Client: The target is a phospholipase from Alphaproteobacteria, possibly just one domain of it. Its sequence is: MPEKSALLHPSSVRERVELHGPVILPTSGIVKRLVIIFHGYGADGENLIDLGYAWQALLPETAFIAPNAPTPCEMGGGGWQWFSLEEKTTDLVQERLRSVKDMVSSYIKGQAEKYDVDLRDVALVGFSQGAMLAIHQSIYALRHCAGVVAFSGGFTTDENLEQKGFPKVLLCHGEADQVVPVDFSRQGYEDLKVLRAQPQLLTSPKSGHEISEEGFKTAGLFLKDLIQ

My starting binder is an 89-residue minibinder: MTKLEKINLPDIKMLFKRMPKANEKKQTLMVGMILWNIDQIVKDKELKIKFYEFVIDKLEEAKKTGKVKKELADKLIARTKEEIKKAKQ

Co-folded model of the target and the binder:
Amino acid sequence: MPEKSALLHPSSVRERVELHGPVILPTSGIVKRLVIIFHGYGADGENLIDLGYAWQALLPETAFIAPNAPTPCEMGGGGWQWFSLEEKTTDLVQERLRSVKDMVSSYIKGQAEKYDVDLRDVALVGFSQGAMLAIHQSIYALRHCAGVVAFSGGFTTDENLEQKGFPKVLLCHGEADQVVPVDFSRQGYEDLKVLRAQPQLLTSPKSGHEISEEGFKTAGLFLKDLIQ
Amino acid sequence: MTKLEKINLPDIKMLFKRMPKANEKKQTLMVGMILWNIDQIVKDKELKIKFYEFVIDKLEEAKKTGKVKKELADKLIARTKEEIKKAKQ
């Protein structure tokens, strides 16, 4: 079994990972904060960049970045995926989150460096699998980021943590969601409380697998309060 | 023109430009986002009302051109008129 280079291929293309997707820069030209927005399974950054247009005036001197995931969606249709959902057990989702952890954190750090922004001024936003990714990043890779907004996602505690002090997490979820049940966010809220990650939970009774207006407004104010 | 007013106007136009490609649920969210943005950012009551009137004009145009279905456009226009009412209080 002498494929040491294959086993030791760190899969960590560690630094300066580049992804493509829409970016909104502040009109002042001064970037003091990043908001990085992670789309759901089979979607793209173009799908979510409208959040940036809608939050831009509330969040001055902020760049909004909505990258496309690097992998074409396995179901086709022209969209992208962060990780596979072909078998969706909790263990497999956790394994897949672990498998992309270093690539995604390297990308986030690269964007912070590109704009000369401290990681403490980087907020993560995600929808669906992108929300699961954003929380996982904030807990297991970038514990000092500004905070996380997770729309229609979830979280399950994975491995032991060497460090305490996690960013604030806002979980928003439609109670009528038939794609990712709202219990994923309720359980995520409880797990994050055990980790002392300061979670907030908003459920929206009439919403399905979507970003509600209530969630959008709450997230905008949450993001505003993270730094100023 | 203030920085906030300048930023709000280009962002609103971009959202309306992108709206016809969206389904009705997303169109409703996008208008809600626009109205909330105006309420949060524009503090001068007279100017806020002018922004809401601009939203109505864009929705009337979208209705006339079929880019937003008549029934939805009428609901969103009525909602925007309620925001004007609130702003006058």

Where does it sit?

Consultant: Mainly on the target's helical stretches E46 to L58 and E213 to L221, with nearby loop residues such as E210. The binder faces them with helices 1 and 2, plus R79 from helix 4. Every structure and binding change here comes from a prediction model, not from measurement.

Client: Each variant builds on the best design so far, the incumbent. How would you characterise the effect of D39E on binding?

Consultant: Favourable: predicted binding improves. Position 39, in binder helix 2, makes no lasting contact with the target as either aspartate or glutamate, so the contacts don't explain the gain. Glutamate keeps the charge and generally suits helices better, which may help. D39E is carried forward.

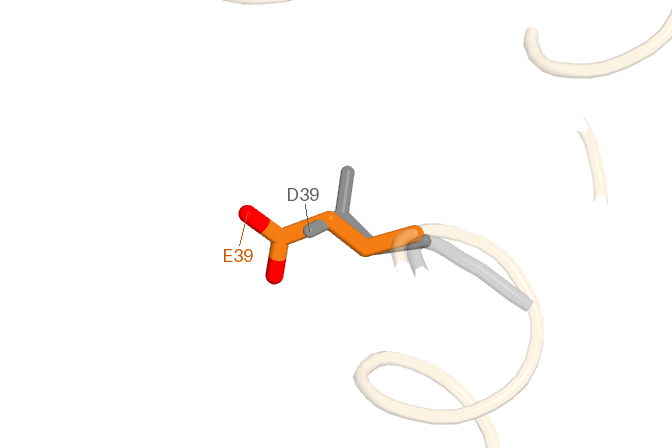
D39E, with no target residue near enough to draw; in all close-ups the old side chain is gray, the new one orange and target residues blue. Each close-up shows one of several predicted models, with close polar atoms joined by dashes; a bond that most other predictions lack is treated as absent in the text.

Client: What would you expect M33R to do to binding strength?

Consultant: Probably weaken it greatly. The binder's M33, in helix 2, lies against the target's A54 and F216. Arginine reaches the same residues, but presumably pays for putting a charge in a nonpolar spot. The binder's L29 also loses touch with the target's I211 and E213. M33 stays.

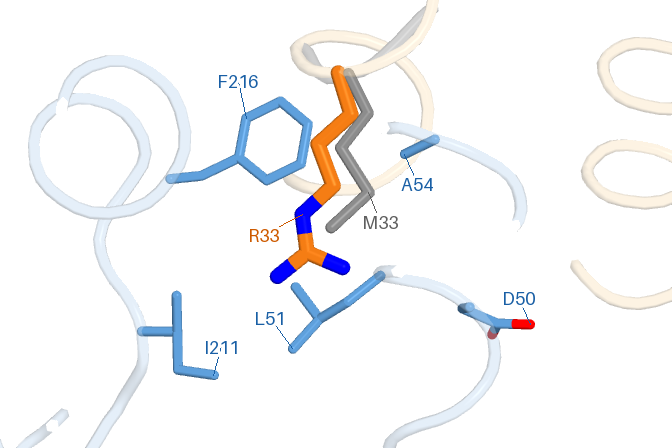
M33R with the target's D50, L51, A54, I211 and F216.

Client: Suppose R79W goes into the binder. What happens?

Consultant: Binding would likely weaken. R79, in helix 4, forms a salt bridge with the target's E213, though it also lies near the positive K217. Tryptophan escapes that repulsion but merely rests against E213. The salt bridge seems to be worth more than the relief, so R79 stays.

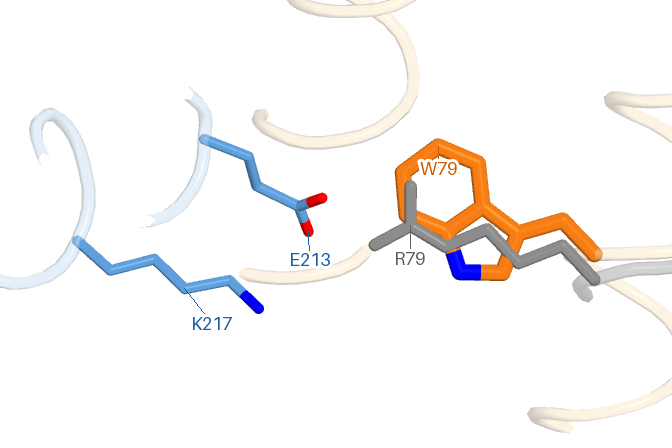
R79W with the target's E213 and K217.

Client: Claim: the K26R variant binds better than the incumbent. Agree or disagree?

Consultant: Disagree; they are predicted to be about equal. K26, in binder helix 2, hydrogen-bonds to the backbone of the target's N47 and forms a salt bridge with D50. Arginine preserves both, giving up only some close packing with D50. Either long, positive side chain apparently serves, and the incumbent keeps lysine.

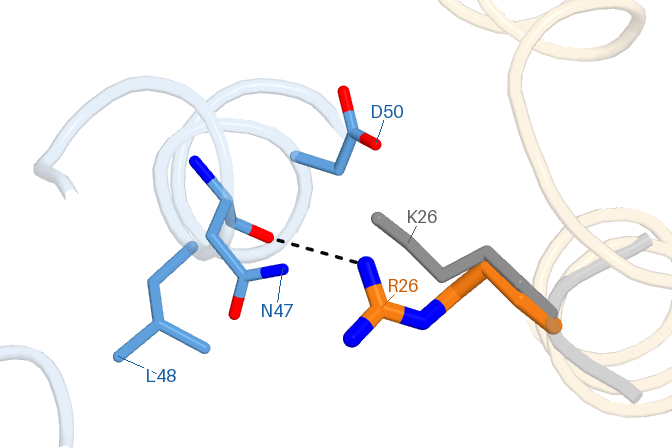
K26R with the target's N47, L48 and D50.

Client: Does D11N favour binding or disfavour it?

Consultant: The prediction favours it. D11, in binder helix 1, only grazes the target's Y53, Q56 and A57. Asparagine settles against Y53 and hydrogen-bonds to its backbone and to Q56. The likely reason is that an amide can donate hydrogen bonds, which a charged aspartate cannot. D11N joins D39E in the incumbent.

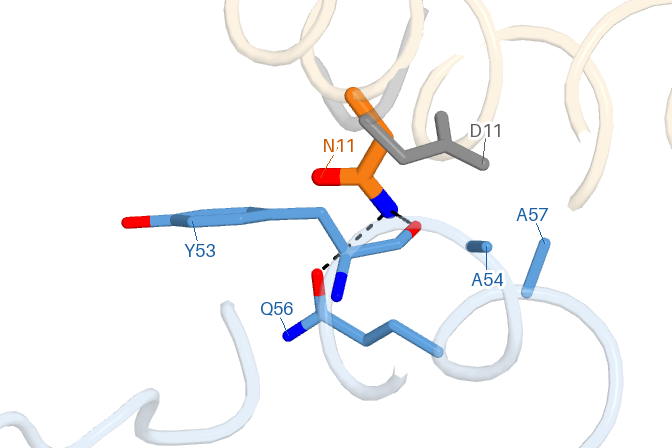
D11N with the target's Y53, A54, Q56 and A57.

Client: Characterise the effect of the double mutation I7H/G32N.

Consultant: Unfavourable: modelled binding suffers. In binder helix 1, I7 leans on the target's A57, whereas histidine hydrogen-bonds to T27 instead. In helix 2, G32 hardly reaches the target's E213, and asparagine gains a hydrogen bond to it. Exposed hydrogen bonds compete with water and may not repay the lost nonpolar contact, but neither mutation can be blamed individually. Both are dropped.

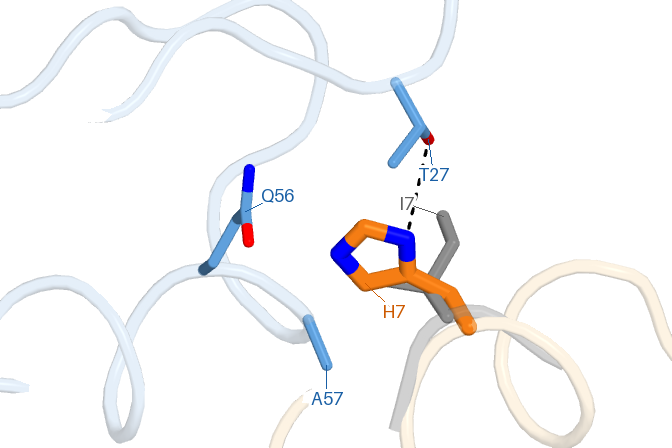
I7H with the target's T27, Q56 and A57.

Client: What do you expect K26N to do to binding?

Consultant: Probably weaken it. Shorter and uncharged, asparagine loses the binder's hold on the target's N47 backbone and D50, and finds no stable replacement. Since arginine is tolerated here, the position appears to need reach and positive charge rather than polarity alone. K26 stays.

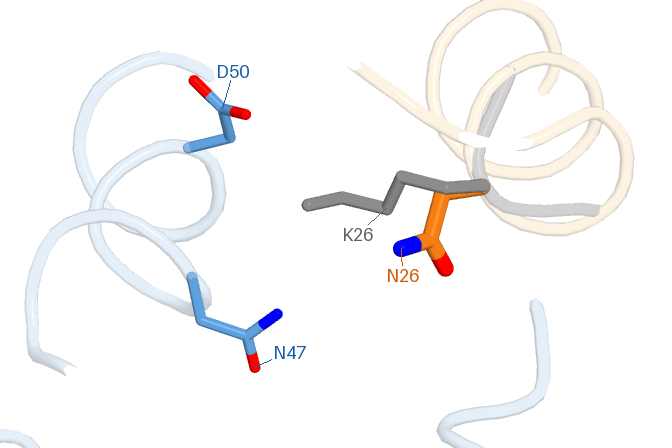
K26N with the target's N47 and D50.

Client: And if K70E is introduced?

Consultant: Probably little change at all in predicted binding. Position 70 is in binder helix 4, and neither lysine nor glutamate engages the target from there. That may be why even a charge reversal goes unnoticed. The incumbent is unchanged.

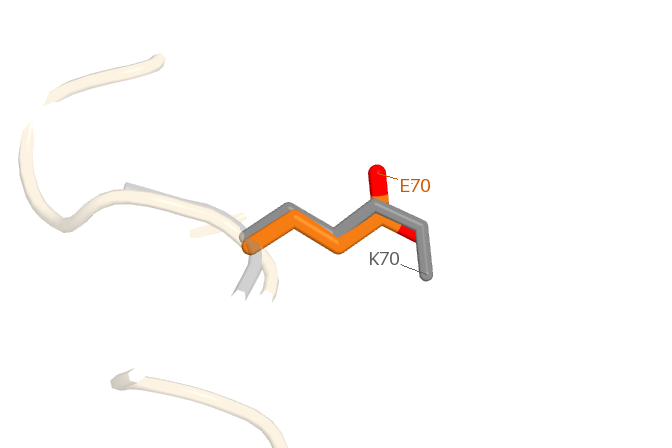
K70E, with no target residue near enough to draw.

Client: I claim the L15M variant beats the incumbent. Do you agree?

Consultant: No, computed binding is about equal. L15, in binder helix 1, nestles against the target's D50, Y53 and A54. Methionine lets go of D50 but still covers Y53 and A54, which suggests that a medium-sized hydrophobic side chain over that patch is what counts. L15 stays.

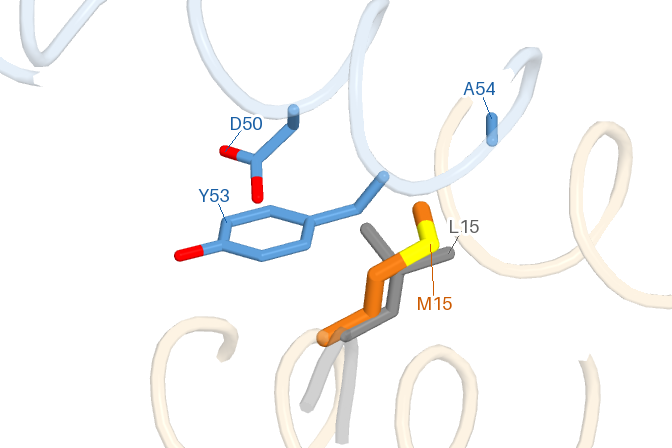
L15M with the target's D50, Y53 and A54.

Client: Does M14Q help binding or hinder it?

Consultant: Neither, the model suggests. The binder's M14, in helix 1, lies against the target's Y53, and glutamine does too. They are similar in length and flexibility, so this contact seems to tolerate a polar tip. The incumbent keeps M14.

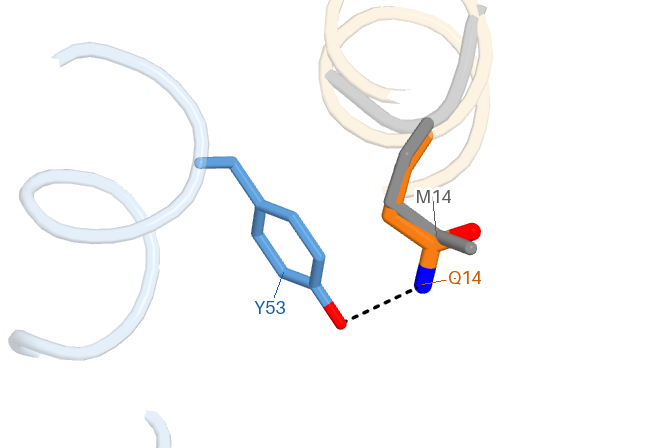
M14Q with the target's Y53.

Client: How would you describe the effect of N11A/M33W?

Consultant: Unfavourable: predicted binding declines. Alanine at binder position 11 gives up the hydrogen bonds to the target's Y53 and Q56, and only brushes them. Tryptophan at 33 keeps the target's A54 and F216 and adds D50 and L51. Meanwhile, the binder's L29 loses the target's I211, and the binder's R79 is no longer close to K217. The missing hydrogen bonds are a plausible cost, but the bulky ring might also shift helix 2, and this variant cannot separate the two. Neither mutation is kept.

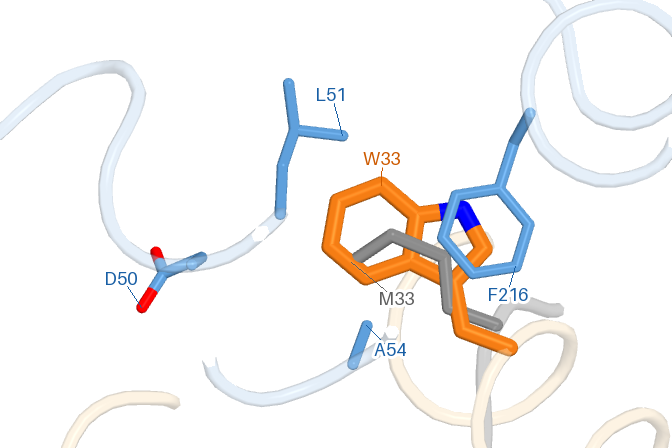
M33W with the target's D50, L51, A54 and F216.

Client: What should E5D/P10K do to the strength of binding?

Consultant: Probably strengthen it. Both positions are in binder helix 1. Position 5 stays off the target either way, and lysine at 10 just skims the target's T27, where proline has no firm contact. That explains little. Removing a proline may steady the helix, but the credit belongs to the pair, and both mutations enter the incumbent.

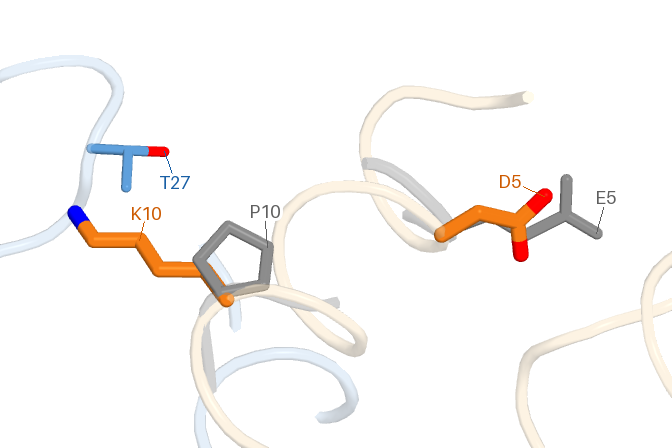
E5D/P10K with the target's T27.

Client: Suppose the binder takes I41L. What happens to binding?

Consultant: Likely very little. I41, in binder helix 2, sits against the target's A57 and L58, and its isomer leucine does the same. The binder's R79 is no longer near the target's K217, with no evident benefit. Either branched hydrophobic residue seems to fit, and I41 stays.

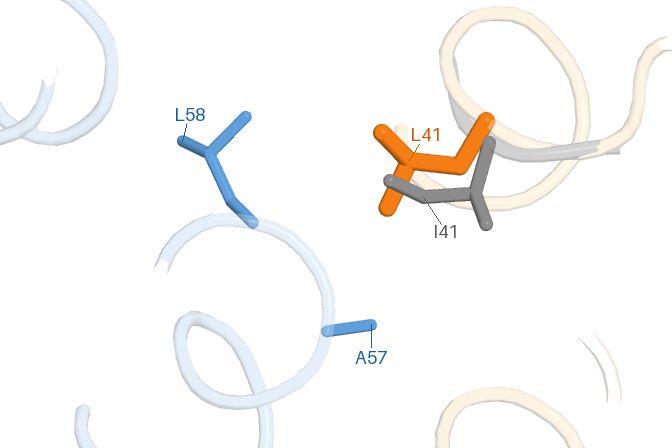
I41L with the target's A57 and L58.

Client: Claim: the M14P variant is a better binder than the incumbent. Agree or disagree?

Consultant: Disagree; it is predicted to bind worse. Proline still touches the target's Y53, but the start of binder helix 1 loses its grip: L4 leaves the target's P60, and I7 leaves Q56 and A57. The binder's N11 and M33 gain packing with the target's Q56 and L51 respectively, which apparently doesn't compensate. As glutamine is tolerated here, the likely trouble is that proline lacks a backbone NH and distorts the helix. M14 stays.

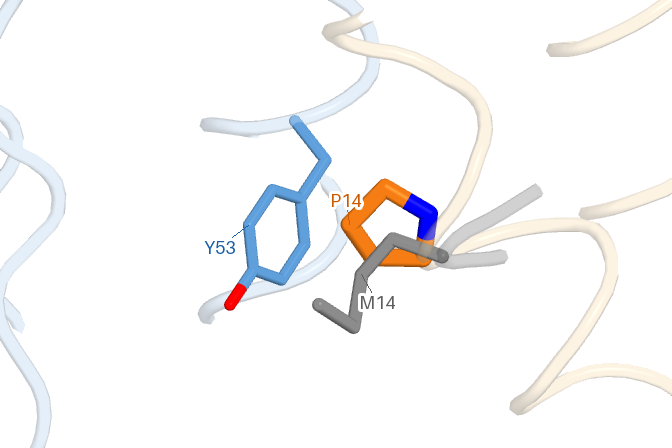
M14P with the target's Y53.

Client: Is K25R/L29K favourable or unfavourable for binding?

Consultant: Unfavourable, by the prediction. In binder helix 2, K25 forms a salt bridge with the target's E210, while L29 rests on I211 and E213. Arginine at 25 makes only glancing contact with the target's H209 and E210. Lysine at 29 takes over the E210 bridge and hydrogen-bonds to the I211 backbone, but leucine's packing is gone, as is that of the binder's K26 against the target's D50. The pair seems to relocate a salt bridge at the expense of snug contact, and is dropped.

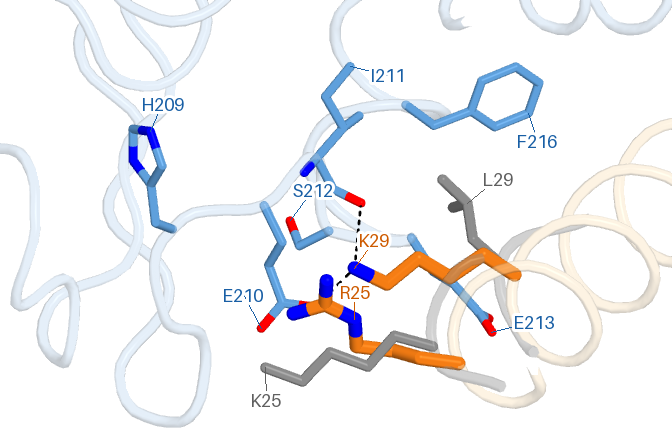
K25R/L29K with the target's H209, E210, I211, S212, E213 and F216.

Client: Characterise the effect of K25W/W36V.

Consultant: Unfavourable: computed binding suffers. Tryptophan at binder position 25 touches the target's E210 but cannot form a salt bridge. W36, in binder helix 2, spans the target's L58, F216, K217 and L221, while the smaller valine reaches only F216 and K217. Other contacts rearrange: the binder's N37 meets F216, its E39 forms a salt bridge with K217, and its Q40 also touches K217. The binder's L29 slips off the target's E213, and R79 is no longer near K217. Lost hydrophobic cover and the lost E210 bridge could both contribute, so neither mutation takes the blame alone. The incumbent stands.

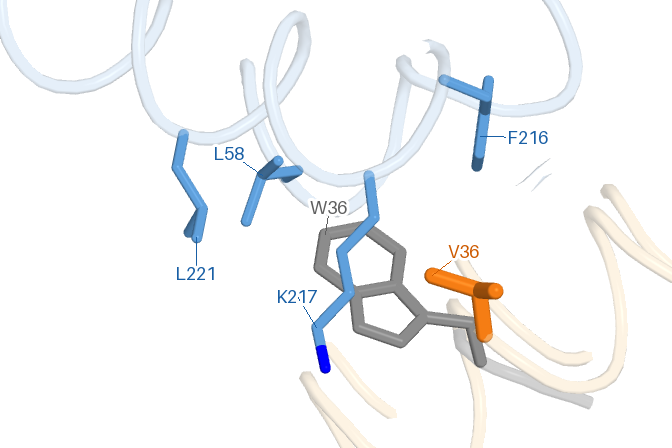
W36V with the target's L58, F216, K217 and L221.

Client: Which design is best overall?

Consultant: The one carrying E5D/P10K/D11N/D39E. It is predicted to bind far better than the start, with a confidently modelled interface. Its sequence is: MTKLDKINLKNIKMLFKRMPKANEKKQTLMVGMILWNIEQIVKDKELKIKFYEFVIDKLEEAKKTGKVKKELADKLIARTKEEIKKAKQ

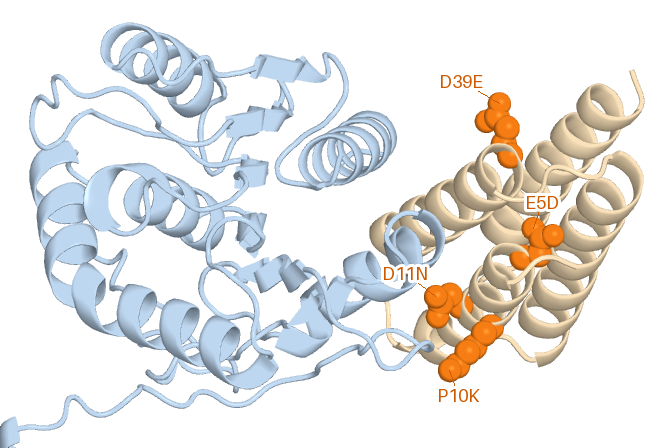
The whole final complex, with the target pale blue, the binder pale orange and side chains that differ from the start as orange spheres.

Client: So what does this target want from a binder?

Consultant: The predictions favour a hydrophobic centre edged with positive charges. In the centre, the binder's M33 covers the target's A54 and F216, and W36 spans L58, F216, K217 and L221, though W36 is only changed alongside another mutation. Binder positions 15 and 41 accept similar medium-sized hydrophobic residues, while L4, I7 and L29 extend the packing.

At the edges, they favour lysine or arginine at binder position 26 for the target's D50, and arginine at 79 for E213. The binder's K25 pairs with E210, and its R18, never varied, with E46 and D50. Asparagine at binder position 11 suits the target's Y53 backbone and Q56, and position 14 takes methionine or glutamine against Y53. Away from the main contacts, they also favour E39 and the pair D5 and K10, for less certain reasons.

Above all, the predictions argue against arginine at binder position 33. They also disfavour proline at 14, a short neutral residue at 26, tryptophan at 79, and combinations that trade nonpolar packing for extra polar contacts.